The target was the protein with UniProt accession A2AJX4, of which the sequence used here may represent a single domain.

Target sequence: GRCNFEDRLCSMTEDQTLQPGWTRRSGIISNSPPFWDHNGNISAHFLALVSRVDSISSNLRSRIFLPTNDQQVCQITFYNFSSNQNGKLIAGLQTLCGDPIEHLWQKTEILQSRWERNVITVQSSQQFQVIFQAQMLATHGQEEVIAIDDISFSSGCLPADVCQT

The binder was an antibody Fv, with heavy (HC) and light (LC) variable domains.

Starting sequences: VH: QVQLQESGPGLVKPSETLSLTCTVSGGSISGVWVHWIRQPPGKGLEWIGVIWHSGYTYYNPSLKSRVTISKDTSKNQVSLKLSSVTAADTAVYYCARDLWYGMDVWGQGTTVTVSS VL: DIVMTQSPDSLAVSLGERATINCKSSQSVSSFVAWYQQKPGQPPKLLINDASTRESGVPDRFSGSGYGTDFTLTISSLQAEDVAVYYCQQYQGFPWTFGQGTKLEIK

Here is the predicted structure of the unmutated complex.
């Protein structure tokens, strides 16, 4: 499945918090970069975590996938745009409900001027979810942003039922 | 065909403010970034800063305290002001548009000399 | 700031021969590198964007390659009109930065 966020969260869910962090934005309504999505479309939507008075952390979580195998590679493709000096974006996996997140990829403290395409290969002998975690320290002044767009999973990422404990 | 043209005084006295205008013709500044770049005589290119059509700006940290870039949408113009100039600010100044694939259209450039 | 370092600073190449200009960034810029040609008294002209994509109207003898930190502009068969200063430029992040330039001359 591919998600361009024109339809809300596209089967990705945000972890329950008192203060949900990710918002759906477009270049038209943004006060800070990005002003385009990765296709150069100013009206297309992406998900963004935007600087706040207090520090914030928020997770986006995929559906559950079956263990991977060597015949069909499970790859995650996504675009990121980080316009911040006080934050971190992590892509990782979680093999059991409640286990620590295994970090597969990260981006910290950068002022991007272009969306970057990323491809991550996942290997897991257990059922898993893919997690995008964004962390952002409190800021003053100009708005800072961590954004993601077009999360897709290759055919080797096989869907499963609800997480089993 | 989009064209950019810089204009402004060619001679500026030290400590004063350099003020230039970039006029865009054959197209709109909507949906584009407009950059300012300079080139001292016989030297390389230095990026000064950029403005989005909404008014959002970002400036080279080396010049940030002295630079203002602004727009006048009704005149399809972008302006550069550089305060407290010295002889080191003598250069050819260019504006350029950026649609997504780099700075594909540049103005002809205007020479600014800082001299008493 | 991301520093772009070009090599060589100047280069003399015989007509019809291959010219190669290198550009190295101080940190990864992915593919976000542009190459410009500047002739005396003229503004820079965009030749290559995204490390390897030729702009419309740019002759086939110009090609770009590279990813990450190491980038190359190649002119496969030098013509007299190619005498110019060439600049690489990163646009991965602000501030945008240029290499110092490479002067290309006929040998």
């Amino acid at each position: 499945g591919r998600c361009n966020f024109e339809d809300r969260l596209c089967s990705m869910t945000e972890d329950q918090t008192l203060q949900p962090g990710w918002t759906r934005r477009s270049g038209i309504i943004s006060n800070s970069p990005p002003f385009w999505d990765h296709n150069g479309n100013i009206s297309a939507h992406f998900l963004a975590l935007v600087s706040r008075v207090d520090s914030i952390s928020s997770n986006l979580r995929s559906r559950i996938f079956l263990p991977t195998n060597d015949q069909q590679v499970c790859q995650i493709t996504f675009y990121n745009f980080s316009s911040n000096q006080n934050g971190k974006l992590i892509a990782g996996l979680q093999t059991l409900c409640g286990d620590p997140i295994e970090h597969l990829w990260q981006k910290t403290e950068i002022l991007q001027s272009r969306w970057e395409r990323n491809v991550i290969t996942v290997q897991s002998s257990q059922q898993f979810q893919v997690i995008f975690q964004a962390q952002m320290l409190a800021t003053h002044g100009q708005e800072e942003v961590i954004a993601i767009d077009d999360i897709s999973f290759s055919s080797g990422c096989l869907p499963a039922d609800v997480c089993q404990t | 065909q989009v064209q950019l043209q810089e204009s402004g005084p060619g001679l500026v006295k030290p400590s004063e403010t350099l003020s230039l205008t970039c006029t865009v013709s054959g197209g709109s500044i909507s949906g584009v970034w407009v950059h300012w770049i300079r080139q001292p005589p016989g030297k390389g290119l230095e990026w000064i800063g950029v403005i989005w059509h909404s008014g959002y700006t970002y400036y080279n940290p080396s010049l940030k305290s002295r630079v203002t870039i602004s727009k006048d949408t009704s005149k399809n113009q972008v302006s550069l002001k550089l305060s407290s100039v010295t002889a080191a600010d003598t250069a050819v100044y260019y504006c350029a548009r950026d649609l997504w694939y780099g700075m594909d259209v540049w103005g002809q450039g205007t020479t600014v000399t800082v001299s008493s | 700031d991301i520093v772009m370092t070009q090599s060589p600073d100047s280069l003399a190449v015989s007509l019809g021969e291959r010219a190669t200009i290198n550009c190295k960034s101080s940190q990864s810029v992915s593919s976000f590198v542009a190459w410009y040609q500047q002739k005396p008294g003229q503004p820079p002209k965009l030749l290559i964007n995204d490390a390897s994509t030729r702009e419309s109207g740019v002759p086939d003898r110009f090609s770009g390659s590279g990813y990450g930190t190491d980038f190359t502009l190649t002119i496969s068969s030098l013509q007299a009109e190619d005498v110019a200063v060439y600049y690489c430029q990163q646009y991965q992040g602000f501030p945008w930065t240029f290499g110092q330039g490479t002067k290309l001359e006929i040998k």

The site lay mainly on two target loops. One, around F35 and W36, met aromatic side chains of the HC. The other, from L111 to R114, lay against LC CDR3 and offered R114 to HC CDR3. Numbering runs sequentially along each chain, following no antibody scheme, and residues without an HC or LC label belong to the target. All structures and effects were computed, not measured, with each outcome resting on a model's assessment of the predicted interface.

## Design 1: HC 52 and LC 96

HC W52→M and LC W96→L replaced two tryptophans of the starting design. The first had rested on F35, W36 and I42, while the second had packed against S113 and hydrogen-bonded to it. Predicted binding was reduced, and the start remained the running best. The antibody could not be placed reliably. Lost aromatic surface was a plausible cause, though the effects of the two mutations could not be separated.

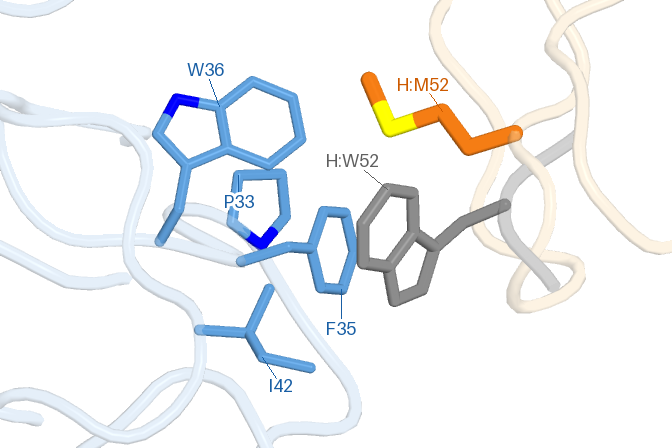
HC W52→M is shown near P33, F35, W36 and I42, with the old side chain gray, the new one orange and target residues blue. These views use one predicted model apiece and draw its polar contacts as dashes; only those that persist from model to model count as bonds in the text.

## Design 2: HC 32 and LC 96

HC V32→Y changed a residue with no steady target contact, and LC W96→F changed the ring against S113. Predicted affinity rose, making this the running best. LC F96 still lay on S113, without the hydrogen bond, HC Y32 grazed W36, and LC Q92 gained a hydrogen bond to E116. The indole's hydrogen bond thus seemed dispensable, although either mutation could have supplied the gain.

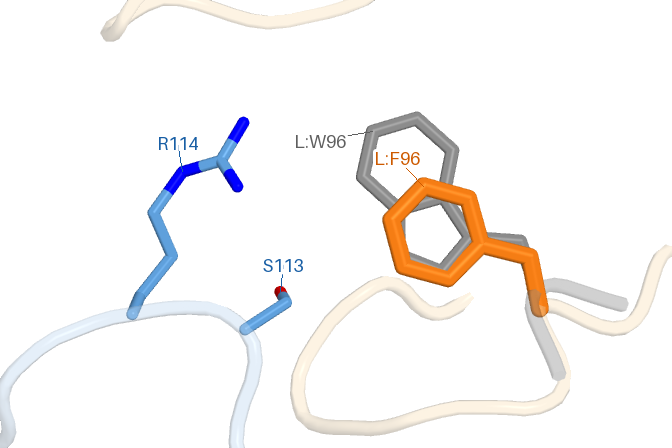
LC W96→F is shown beside S113 and R114.

## Design 3: LC 93

LC G93→D put an acidic side chain on a glycine that had only brushed L111, Q112 and S113. Predicted affinity fell sharply, and the mutation was dropped. No dependable pose emerged. Since both neighbors of this glycine made backbone hydrogen bonds to the target loop, there may have been little room or water for a carboxylate.

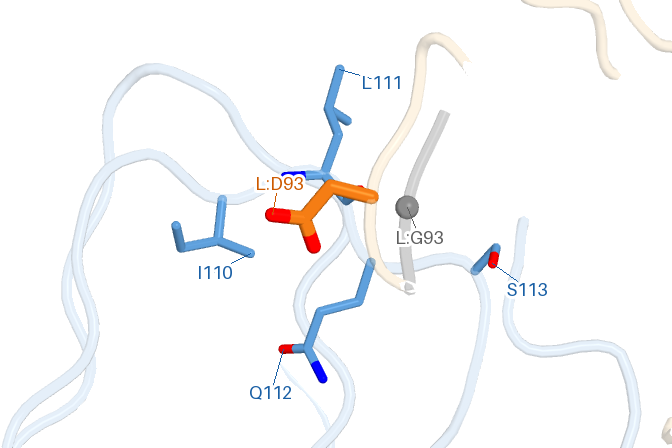
LC G93→D appears with I110, L111, Q112 and S113.

## Design 4: LC 96

LC F96→Y added a hydroxyl to the ring resting on S113. Predicted binding was greatly reduced, so phenylalanine stayed. The modelled complex was too uncertain to interpret. The larger tryptophan had been accommodated here, which suggested that the trouble was a polar group at the ring's tip more than overall bulk.

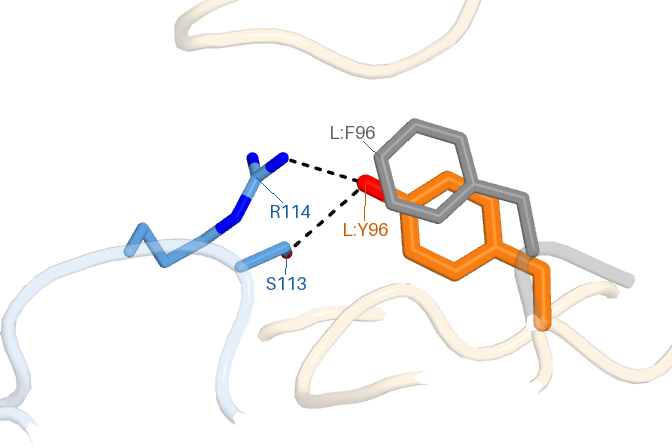
LC F96→Y is drawn with S113 and R114.

## Design 5: HC 52

HC W52→K exchanged the indole lying on F35 and W36 for a flexible, charged side chain. The result was a large fall in predicted affinity, and the running best stood. As with the methionine in design 1, no pose could be trusted. Both results fitted a preference for a broad ring against this aromatic patch.

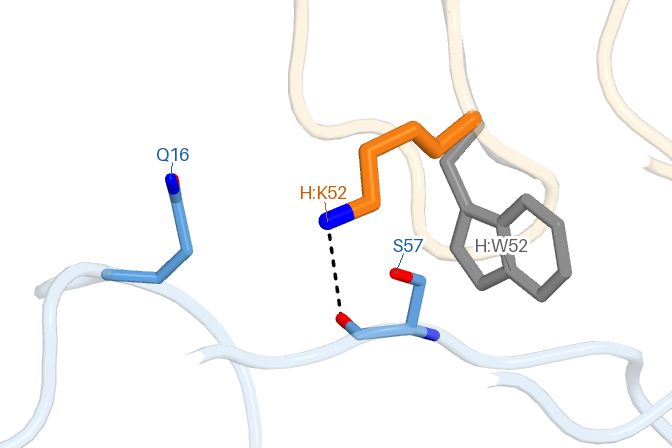
HC W52→K is shown near Q16 and S57, with the old binder laid onto the new pose.

## Design 6: HC 100

HC W100→F shrank a CDR3 residue that had touched W36, H38, N39, G40, R114 and W115 and shared a backbone-mediated hydrogen bond with R114. Predicted binding was much reduced, and tryptophan was kept. The new contacts were uncertain, but a single ring was probably too small to span both loops as the indole had.

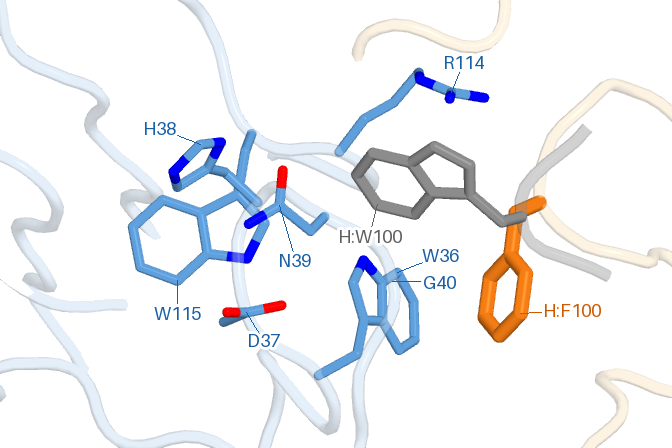
HC W100→F appears among W36, H38, N39, G40, R114 and W115.

## Design 7: LC 92

LC Q92→Y replaced a glutamine that had hydrogen-bonded to E116 and paired backbone to backbone with S113. Predicted binding improved, and this became the running best. The tyrosine preserved the backbone pairing, hydrogen-bonded to K107 and E116, and lay against I110, Q112 and E116. It probably suited this mixed surface because its ring supplied packing while its hydroxyl reached charged partners.

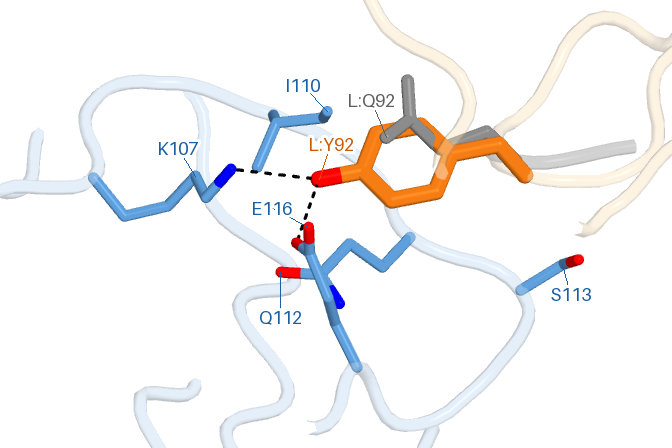
LC Q92→Y is shown with K107, I110, Q112, S113 and E116.

## Design 8: HC 53 and LC 92

HC H53→L altered a residue without steady contacts, while LC Y92→Q removed the ring that had reached K107, I110, Q112 and E116. Predicted affinity fell steeply, and neither mutation was retained. No reliable pose was found. Losing the tyrosine probably contributed, but glutamine had supported a defined complex earlier, so the leucine may also have mattered.

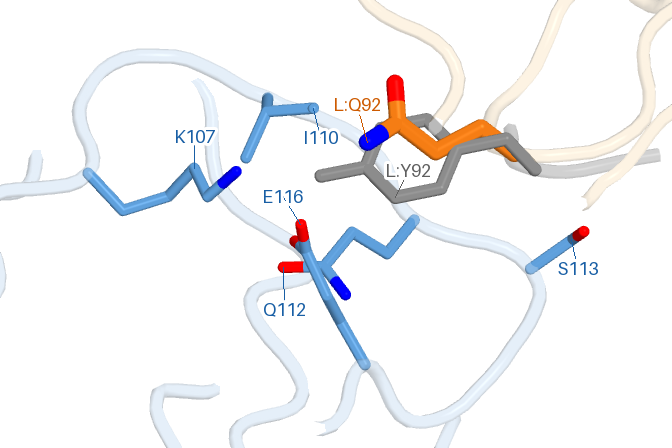
LC Y92→Q is drawn against K107, I110, Q112, S113 and E116.

## Design 9: HC 31 and HC 53

HC G31→Y came with HC H53→Q. The glycine backbone had hydrogen-bonded to W36, whereas the histidine had no regular partner. Predicted binding was essentially unchanged, so the running best stayed. HC Y31 packed against I42 in place of the W36 bond, and HC Q53 made no lasting contact. HC W52 lost I42 and LC Y92 lost Q112, so gains and losses may have cancelled.

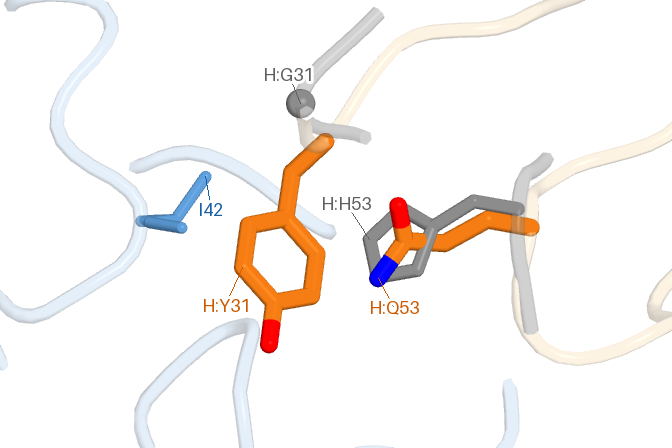
HC G31→Y and HC H53→Q are shown with I42.

## Design 10: HC 99 and LC 30

HC L99→F enlarged a residue that had skimmed W36, and LC S30→R lengthened one resting on E116. Predicted binding was strongly reduced, and both were discarded. Locally the contacts looked attractive: HC F99 packed against W36, while LC R30 formed a salt bridge with E116 and hydrogen bonds to N118 and the R117 backbone. However, HC G31 lost its bond to W36, HC W52 its packing on I42, and HC W100 its packing on R114. The larger side chains may have gained their contacts by unseating established ones.

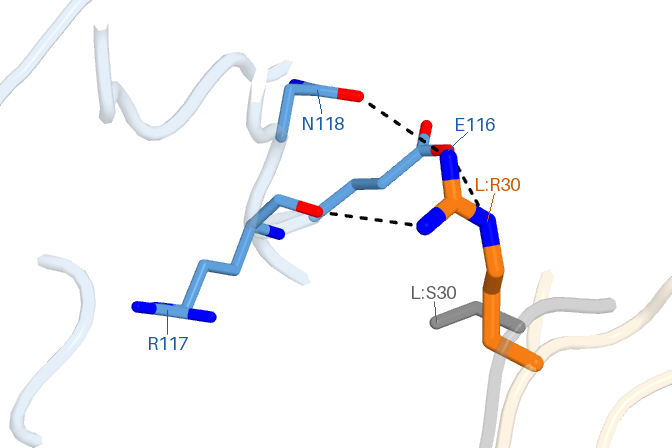
LC S30→R appears beside E116, R117 and N118.

## Design 11: HC 53 and HC 99

HC H53→Y and HC L99→S changed a histidine with no steady contact and a leucine in glancing contact with W36. Predicted affinity rose, and the pair was carried into the running best. HC Y53 only brushed I42, and HC S99 lightly touched W36 and R114. These contacts did not explain the gain, and neither mutation was tested alone.

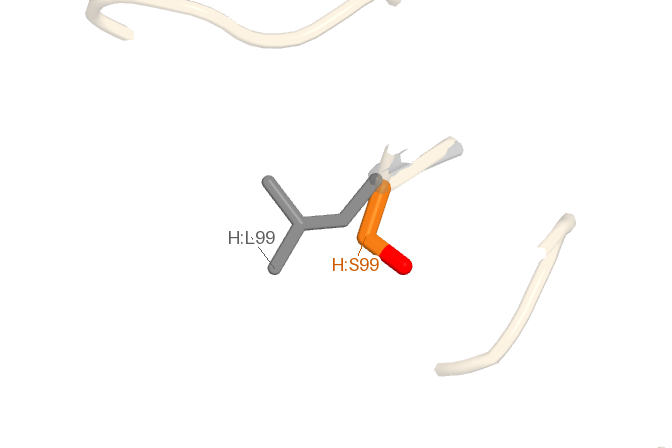
HC L99→S is shown with no target residue close enough to draw.

## Design 12: HC 56

HC Y56→T removed a ring that had covered S32, P33 and F35. A large reduction in predicted binding followed, leaving the running best in place. The threonine hydrogen-bonded to the N31 backbone, and its neighbors' contacts shifted. HC W33 traded P33 and F35 for R114, HC W52 gained P33, HC Y53 bonded to the G27 backbone, and HC G31 lost its bond to W36. The new contacts apparently could not replace a ring lying on proline and phenylalanine.

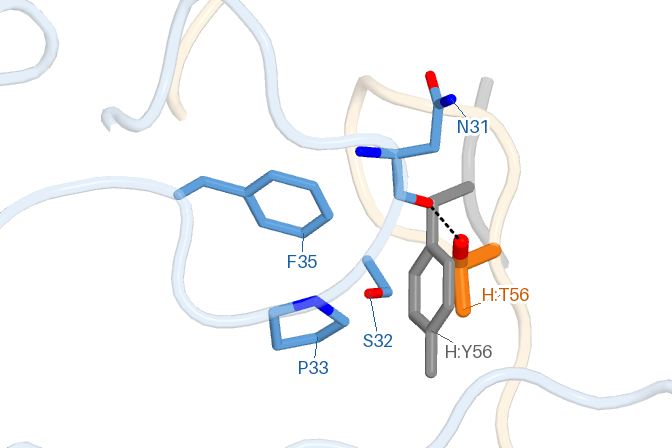
HC Y56→T is drawn with N31, S32, P33 and F35.

## Design 13: HC 56 and HC 98

HC Y56→L replaced the same ring over S32, P33 and F35, and HC D98→K reversed the charge of the salt-bridge partner of R114. Predicted affinity fell far below that of the running best, and neither mutation was kept. The pose was uncertain. Lysine would be expected to repel R114, and leucine lacks a flat face, but their shares of the loss were unknown.

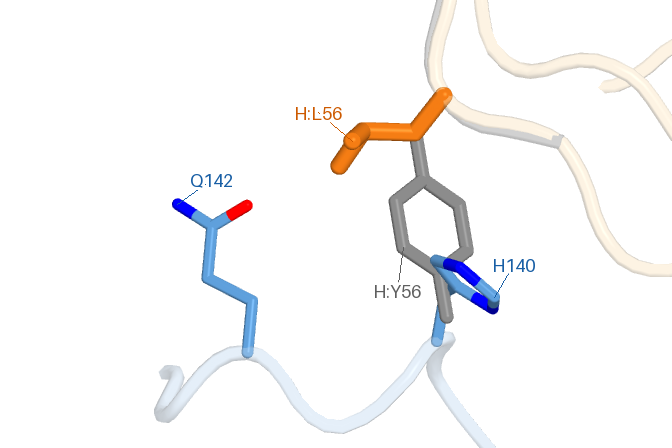
HC Y56→L is shown near H140 and Q142, with the old binder laid onto the new pose.

## Design 14: HC 53 and HC 99

HC Y53→L and HC S99→D replaced residues in light contact, the first with I42 and the second with W36 and R114. Predicted binding was greatly reduced, and the running best held. Neither new side chain engaged the target steadily. LC F94 gained packing on L111, but HC G31 lost W36, HC W52 lost I42 and HC W100 lost H38, suggesting an indirect effect on loop shape. Both designs containing HC L53 fared poorly, though each carried another mutation.

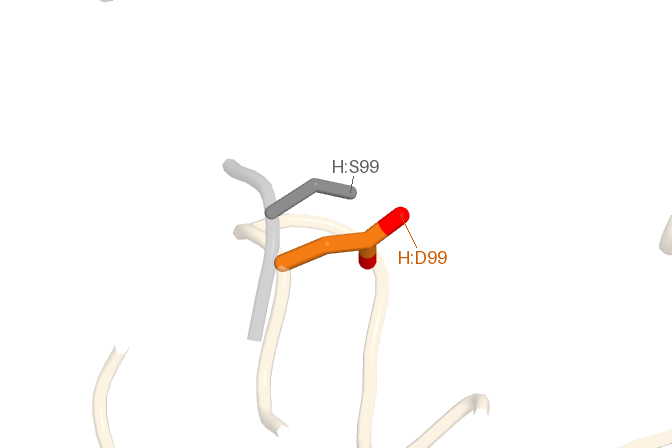
HC S99→D appears with no target residue near enough to draw.

## The overall best

Design 11 ranked highest, with predicted binding greatly improved over the start. It carried HC V32→Y, HC H53→Y, HC L99→S, LC Q92→Y and LC W96→F.

Final sequences: VH: QVQLQESGPGLVKPSETLSLTCTVSGGSISGYWVHWIRQPPGKGLEWIGVIWYSGYTYYNPSLKSRVTISKDTSKNQVSLKLSSVTAADTAVYYCARDSWYGMDVWGQGTTVTVSS VL: DIVMTQSPDSLAVSLGERATINCKSSQSVSSFVAWYQQKPGQPPKLLINDASTRESGVPDRFSGSGYGTDFTLTISSLQAEDVAVYYCQQYYGFPFTFGQGTKLEIK

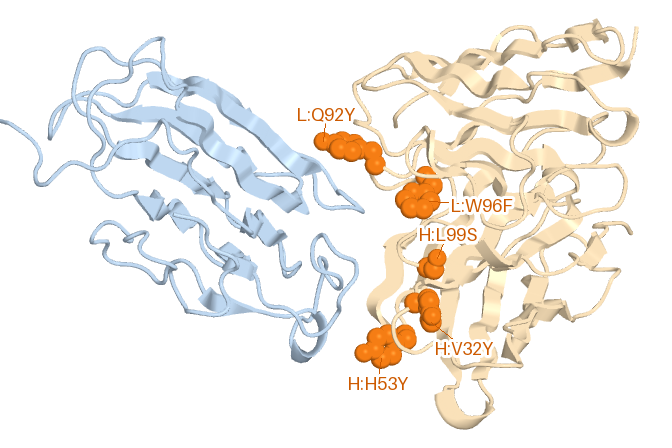
The whole final complex is shown with the target pale blue, the binder pale orange and side chains that differ from the start as orange spheres.

## What the predictions favored

On the loop around F35 and W36, the predictions favored broad aromatic side chains at HC W33, HC W52 and HC Y56, with HC W100 bridging to the second loop. There, R114 was held by acidic HC D98 and the rings of LC F32 and LC Y91, while HC Y58 covered L111. LC CDR3 followed the target through backbone hydrogen bonds from LC Y91, LC Y92 and LC F94. It did best with tyrosine at LC 92 reaching K107 and E116, glycine at LC 93, and phenylalanine at LC 96. At the margin, HC Y53 and HC S99 were favored as a pair.

The predictions argued against shrinking or removing the central HC rings, placing aspartate at LC 93, or adding a hydroxyl to LC F96. Paired mutations gave less specific warnings against a positive charge at HC 98, leucine at HC 53, and bulky additions that gained edge contacts at the expense of central packing.